# Antibody Fv variants against a Corynebacterium transcriptional regulator

Target, a Corynebacterium transcriptional regulator or one domain of it: MKHADWFSELPSSPSIRAASKKTGIQVTTLARQLNRGTIPAENVIKLCQAYGKSPITGLIETGYISPQNFQKSDIIVYALQNATNQQIANEFTRRLGTD

Starting Fv: VH: QVQLVQSGAEVKKPGASVKVSCKASGYTDDLANVNWMRQAPGQGLEWMGWIFRKFSETTYADKFQGRVTFTLDTSISTAYMELSRLRSDDTAVYYCARWWEPSSNQPPQNIWGQGTLVTVSS VL: DVVMTQSPLSLPVTLGQPASISCRSSQSLLDSDGDSQLHWYLQKPGQSPQLLIYEASNRYSGVPDRFSGSGSGTDFTLKISRVEAEDVGVYYCMQEDYLPLTFGQGTKLEIK

Predicted complex (target, then binder):
């Protein structure tokens, strides 16, 4: 997706000035990046966070992350490693259809 | 390849308004970003503001806020600057310019109109 | 507003000799990408300004290699290794990091 079109599709369709205020990116910097059609990944992340959009989704949509290179298995391993024993037990019970 | 051609010189009385046109030729991707500058006789350059069509955003330098309006007519690839309540110290050459940076494998484009002399005299 | 201060304001130069123009900003010129959006323009007599150097040190298309730019932060320099007759005019630095965009006062280069 072209980065300028991606920006215009952000929730509430912000102006450059409004986005600058929310993210702290200088107005001149953001205007220049949008005009040339390339927003750096760091600023894609800031824009996503400011407007309640997933940074992972934003990076994929702007072409910085290939969907093929992002695997759900990495998230699953991390979630399991950080889950409480009760959370694991609850999920195990749900899968087995028992209480 | 892109050229910016401005309207001709104008003579105005104090209190009047002037509207300067800036027509882009050889480019169909509209006037995405147009800057307006002025230069009083024998003086330096002064930025008046910009208009950014795609995002419906205009910015005016504080000095001109309330007296200047930038508009675009994309059907004829023309930008306009209108300055109202003219004073003698508004006598200047007014320039439109398009500043854009293409992709990282191409140099930026920087194109100025030829300038429009506006003379304000009693 | 960012004040751009050029030195000298008048620069008489003998043909074939080098010339150097200084530009100082009232605050550091770095965008969030780490680049200084400091540009140099030449306005030849009776003409519109034309870009010479963008982002402190990059020559614009078609600009002879006798023109070079350097500097970062607050202090910037434009150099002409050998001045030619066609180099006559007024040189401006301009910053594009902060609104409003601002120009230096100009340096008038003349052949003496």
């Amino acid at each position: 997706m072209k980065h300028a079109d991606w920006f215009s599709e952000l929730p509430s369709s912000p102006s450059i000035r409004a986005a600058s205020k929310k993210t702290g990116i200088q107005v001149t910097t953001l205007a220049r990046q949008l005009n040339r059609g390339t927003i750096p990944a760091e600023n894609v992340i800031k824009l996503c966070q400011a407007y309640g959009k997933s940074p992972i989704t934003g990076l994929i949509e702007t072409g910085y992350i290939s969907p093929q290179n992002f695997q759900k298995s990495d998230i699953i391993v991390y979630a399991l490693q950080n889950a409480t024993n009760q959370q694991i037990a609850n999920e195990f019970t749900r899968r087995l259809g028992t209480d | 390849q892109v050229q910016l051609v401005q309207s001709g010189a104008e003579v105005k009385k104090p209190g009047a308004s002037v509207k300067v046109s800036c027509k882009a030729s050889g480019y169909t991707d509209d006037l995405a970003n147009v800057n307006w500058m002025r230069q009083a006789p024998g003086q330096g350059l002064e930025w008046m503001g910009w208009i950014f069509r795609k995002f419906s955003e205009t910015t005016y330098a504080d000095k001109f806020q309330g007296r200047v309006t930038f508009t675009l007519d994309t059907s004829i690839s023309t930008a306009y600057m209108e300055l109202s309540r003219l004073r003698s110290d508004d006598t200047a050459v007014y320039y439109c310019a398009r500043w854009w940076e293409p992709s990282s494998n191409q140099p930026p484009q920087n194109i100025w109109g030829q300038g429009t002399l506006v003379t304000v005299s009693s | 507003d960012v004040v751009m201060t050029q030195s000298p304001l008048s620069l008489p130069v003998t043909l074939g000799q080098p010339a150097s123009i200084s530009c100082r900003s009232s605050q550091s010129l770095l965008d969030s990408d780490g680049d200084s959006q400091l540009h140099w323009y030449l306005q030849k007599p009776g003409q519109s300004p034309q870009l010479l150097i963008y982002e402190a040190s990059n020559r614009y298309s078609g600009v002879p290699d006798r023109f070079s730019g350097s500097g970062s932060g607050t202090d910037f320099t434009l150099k002409i290794s050998r001045v030619e007759a066609e180099d006559v005019g007024v040189y401006y630095c301009m910053q594009e990091d902060y609104l409003p965009l601002t120009f230096g006062q100009g340096t008038k280069l003349e052949i003496k």

Numbering is sequential along each chain, and antibody residues are labelled heavy or light. The site is mostly helical. CDR-H2 covers target A4, D5, F7, I16 and R17 and reaches A31, L34 and N35. CDR-H3 meets target N35 and R36, while the light chain binds between target Q26 and Q33 in the model.

All structures here are predicted, and every binding outcome is computed from them, not measured. Each candidate is compared with the parent, the best design up to that point.

## The CDR-H2 aromatic patch and light-chain contacts

Taken on its own, heavy F52->Y is predicted to disfavor binding. The phenylalanine lies against target I16, A31 and N35. An added hydroxyl may be hard to accommodate in this partly nonpolar patch, but the candidate cannot be placed reliably enough to tell.

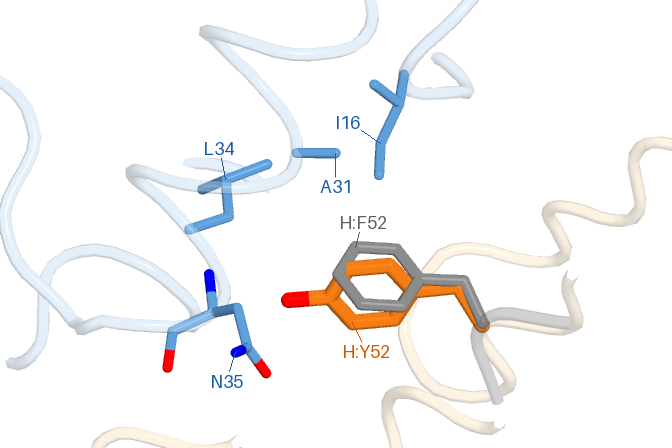
Heavy F52->Y, with the old side chain gray, the new one orange, and target I16, A31, L34 and N35 blue. In every panel, a dashed line is a polar contact in that particular model; the description keeps to bonds found in a majority of the models.

With heavy F52->Y/light L99->N, predicted binding comes out weaker than for the parent. The second mutation puts a polar amide where leucine rests on target V27 and T28. The binding geometry is again uncertain, and since the tyrosine is unfavorable alone, the asparagine's share is unknown.

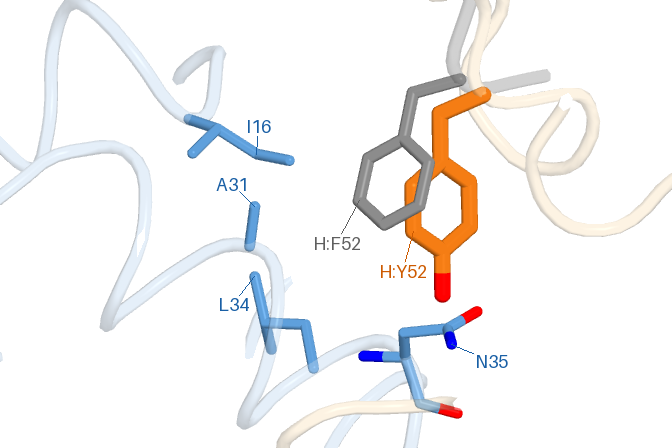
Heavy F52->Y, laid onto the parent's pose, with target I16, A31, L34 and N35.

The candidate containing light D33->L/light L99->S is expected to bind more loosely. Leucine cannot reproduce the aspartate's hydrogen bond to target Q33, and serine offers little nonpolar surface to target V27 and T28. Either loss could matter, though no dependable structure emerges.

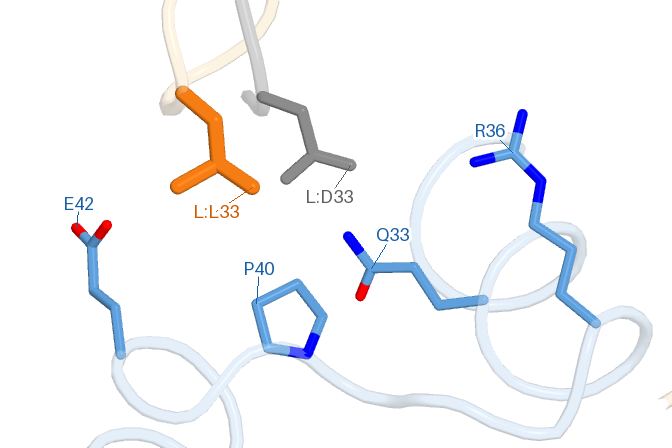
Light D33->L with target Q33, R36, P40 and E42.

The computed effect of light Y98->A on binding is neutral. This CDR-L3 tyrosine only grazes target Q26 and T28, and alanine still brushes T28, suggesting that the ring contributes little. A backbone hydrogen bond from heavy W99 to target N35 disappears without evident cost. The starting Fv remains the parent.

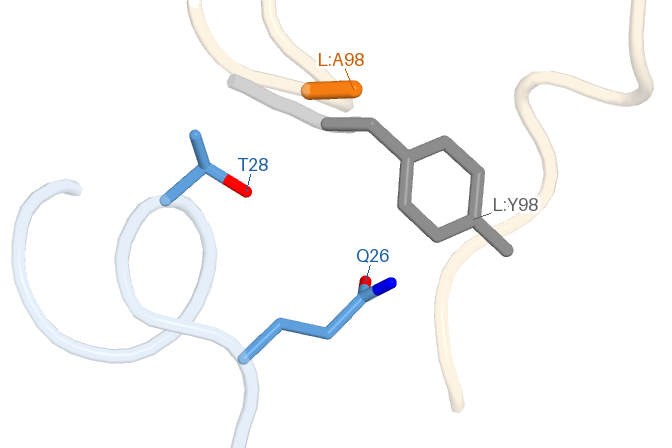
Light Y98->A with target Q26 and T28.

## Around target N35, R17, R32 and D5

For heavy W100->K, the prediction is strongly favorable. The CDR-H3 tryptophan hardly reaches target N35, whereas lysine hydrogen-bonds to its backbone. Heavy E101 also gains packing and a backbone hydrogen bond with that residue, and light D97 gains a salt bridge to target R32. The slimmer, flexible side chain plausibly lets the loop settle closer. This candidate becomes the parent.

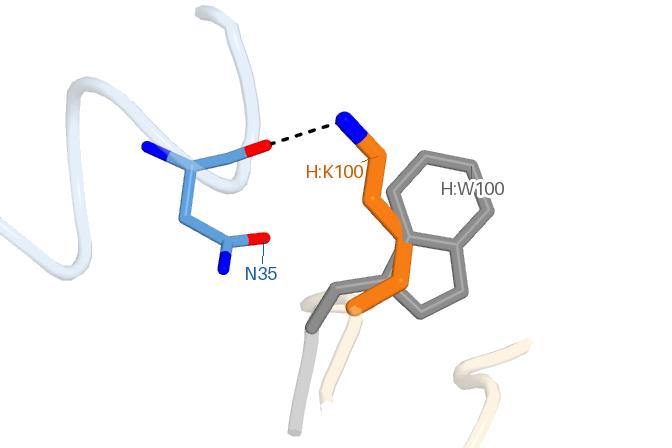
Heavy W100->K with target N35.

By itself, heavy T58->L appears to disfavor binding in the model. The parent's backbone at this CDR-H2 position hydrogen-bonds to target R17. Leucine makes no persistent contact, and heavy E57 loses its packing against target S15, so threonine may help by shaping the local backbone.

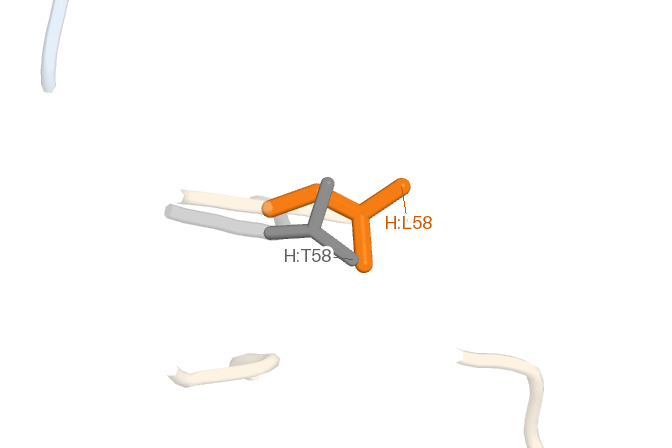
Heavy T58->L, with no target residue near enough to be drawn.

With light Q37->D, modelled binding is weaker than for the parent. Aspartate keeps the glutamine's packing against target R32 and adds a salt bridge, while heavy K54 gains packing on target D5. These contacts do not explain the decline, and they show that an extra charge pair need not help.

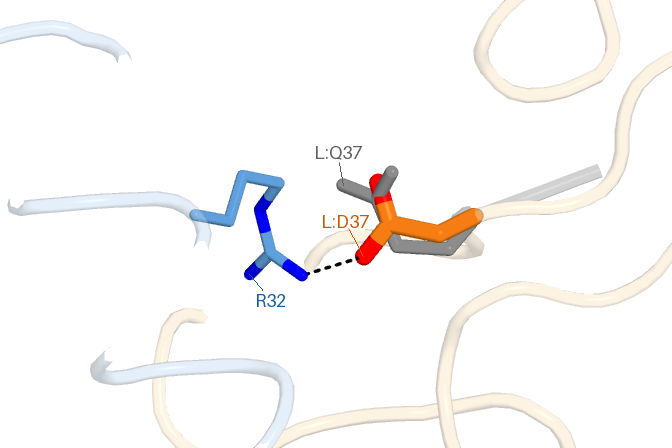
Light Q37->D with target R32.

The sequence containing heavy L31->Y/light D31->S is predicted to bind less tightly. Tyrosine exchanges the leucine's contact with target N35 for target K2 and A4, and heavy K54 gains packing on target D5. Serine gives up the salt bridge to target R32 and only skims Q26, T29 and R32. Loosening the hold on either N35 or R32 could be responsible.

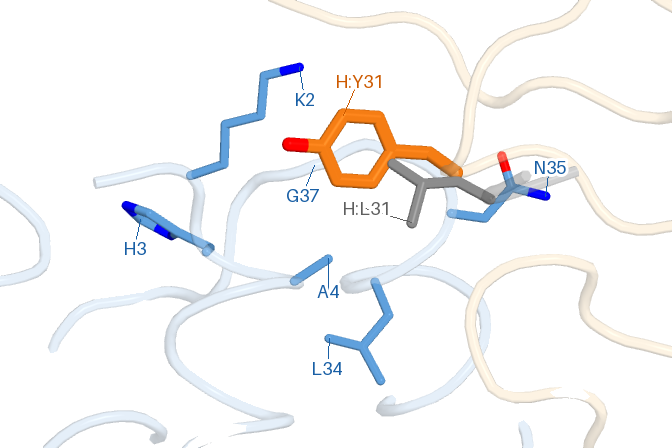
Heavy L31->Y with target K2, H3, A4, L34, N35 and G37.

The computed effect of heavy K54->N on binding is strongly negative. Lysine forms a salt bridge with target D5, but the shorter, neutral asparagine merely approaches target S8. Heavy F52 also loses its packing on target L34 and N35, and heavy K100 its hydrogen bond to N35. The charge pair may therefore steady a wider part of the interface.

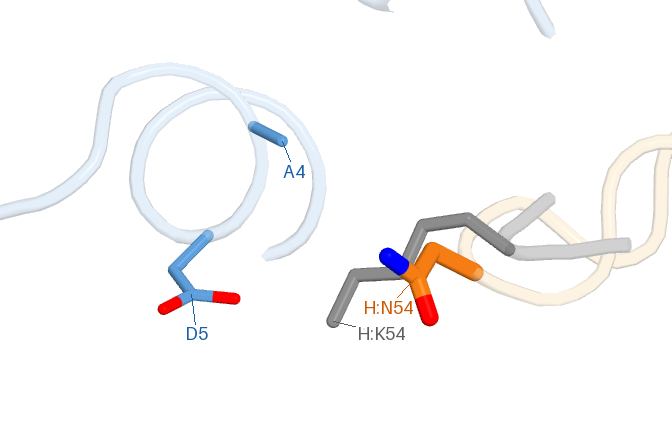
Heavy K54->N with target A4 and D5.

Heavy N33->T registers as favorable for predicted binding and is carried forward. Both side chains at this CDR-H1 position make only marginal contact with target N35. Heavy K54 gains packing on target D5, but that also occurs in unfavorable candidates, so the contacts leave the improvement unexplained.

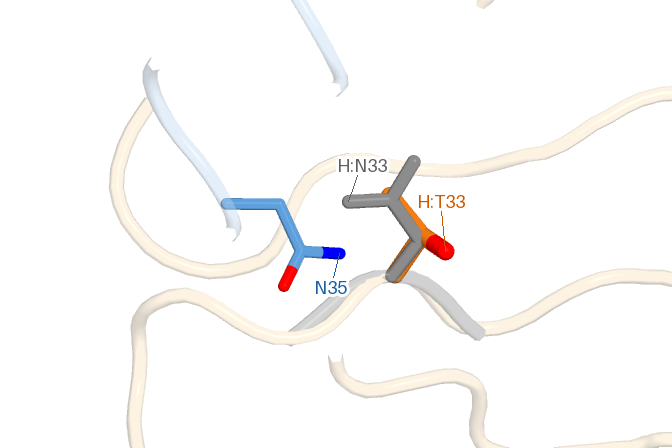
Heavy N33->T with target N35.

## CDR-H2 and the loops along target Q26 to R36

Taken as a pair, heavy R53->I/light D97->N is predicted to favor binding, and both mutations join the parent. Neither residue at heavy 53 consistently touches the target. Light N97 loses the salt bridge to target R32, keeps a backbone hydrogen bond to T28 and adds one to Q26. Heavy L31 also gains packing on target A4. Neither mutation can be credited separately.

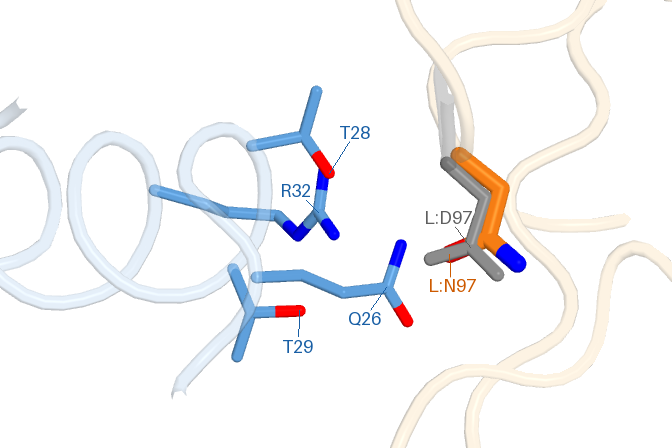
Light D97->N with target Q26, T28, T29 and R32.

With heavy E57->R, computed binding comes out far weaker than for the parent. Glutamate lies against target S15 and I16, accepts backbone hydrogen bonds from I16 and R17, and pairs with the charge of R17. Arginine retains only the S15 contact and probably repels R17. The contacts of heavy T58 with target R17 and heavy L31 with target A4 also vanish.

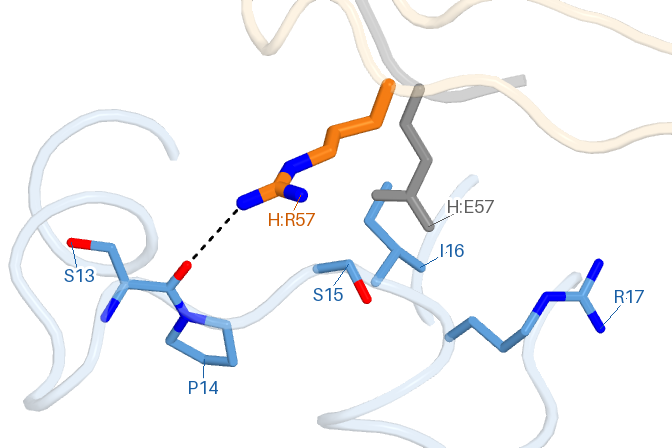
Heavy E57->R with target S13 through R17.

The candidate containing light D35->I is expected to bind about as tightly as the parent and is not kept. The aspartate sits at the fringe of target R36, and isoleucine makes no lasting contact, consistent with a peripheral position.

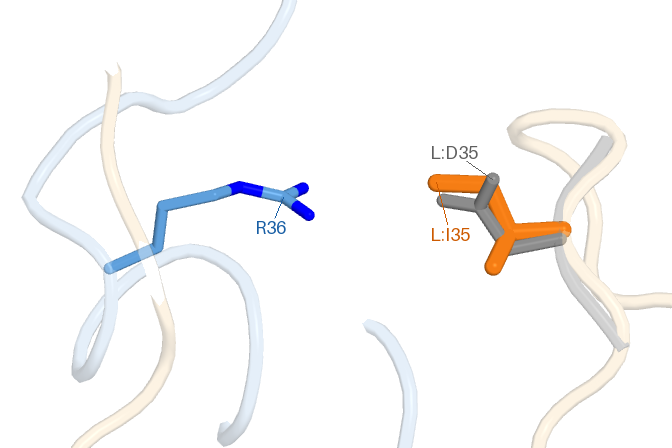
Light D35->I with target R36.

The modelled effect of light N97->L on binding is neutral, so asparagine stays. Leucine keeps the backbone hydrogen bond to target T28, while the bond to target Q26 gives way to packing by light L97 and Y98. The exchange seems roughly even.

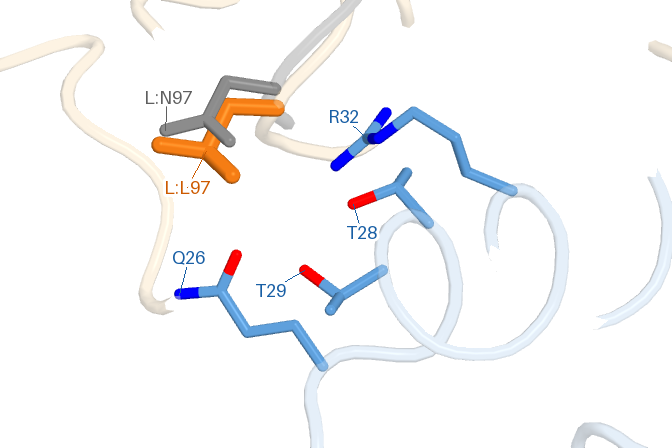
Light N97->L with target Q26, T28, T29 and R32.

For heavy K54->Y/heavy E57->H, the prediction is strongly unfavorable. Tyrosine still touches target A4 but reduces the D5 salt bridge to a hydrogen bond. Histidine keeps contact with target S15 and the I16 backbone but loses R17, as does heavy T58, and heavy L31 leaves target A4. New contacts from heavy F55 to target A4 and light Q37 to target R32 do not compensate. The lost charge pairs are a likely cause, in line with the single mutations at these positions.

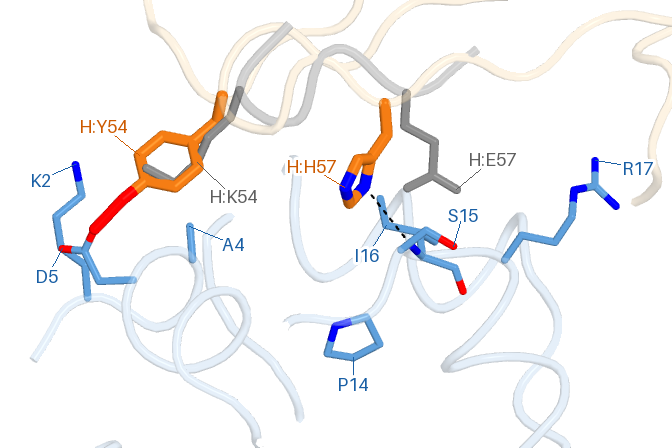
Heavy K54->Y/heavy E57->H with target K2, A4, D5 and P14 through R17.

Taken together, heavy F52->W/heavy E101->Q is predicted to disfavor binding severely. Tryptophan still covers target I16, A31, L34 and N35, and glutamine preserves the contacts with target R32, N35 and R36. Heavy L31, however, loses target A4 and N35. The larger ring may displace it, or the missing negative charge may matter beside the target arginines; this candidate cannot distinguish the two.

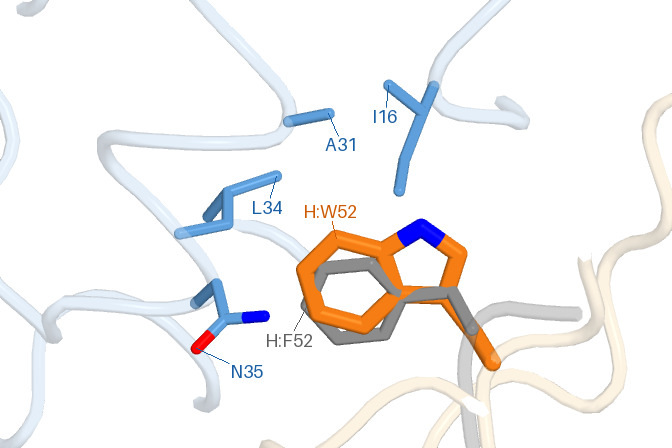
Heavy F52->W with target I16, A31, L34 and N35.

## The whole interface

The best design carries heavy N33->T/heavy R53->I/heavy W100->K/light D97->N. Its interface is confidently modelled, and its predicted binding is far better than that of the starting Fv.

Best design: VH: QVQLVQSGAEVKKPGASVKVSCKASGYTDDLATVNWMRQAPGQGLEWMGWIFIKFSETTYADKFQGRVTFTLDTSISTAYMELSRLRSDDTAVYYCARWKEPSSNQPPQNIWGQGTLVTVSS VL: DVVMTQSPLSLPVTLGQPASISCRSSQSLLDSDGDSQLHWYLQKPGQSPQLLIYEASNRYSGVPDRFSGSGSGTDFTLKISRVEAEDVGVYYCMQENYLPLTFGQGTKLEIK

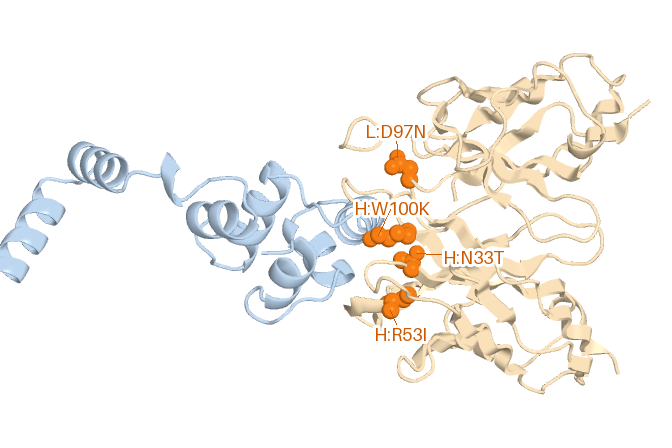
The final complex, with the target pale blue, the Fv pale orange, and side chains that differ from the start as orange spheres.

The predictions favor complementary charges in CDR-H2: lysine at heavy 54 for target D5, and glutamate at heavy 57 for target R17 and the adjoining backbone, supported by threonine at heavy 58. They prefer phenylalanine at heavy 52 over the patch around target I16 and A31, and lysine at heavy 100 to reach the backbone of target N35. Threonine is also preferred to asparagine at heavy 33, for unclear reasons.

Evidence from paired mutations is less direct, but it supports keeping leucines at heavy 31 and light 99 for packing, and acidic residues at heavy 101, light 31 and light 33 near target R32 and R36. Light 35, 97 and 98 appear more tolerant. The changes to avoid, according to the predictions, are removing or reversing the charges at heavy 54 and 57, enlarging the ring at heavy 52, and placing tryptophan at heavy 100, leucine at heavy 58 or aspartate at light 37.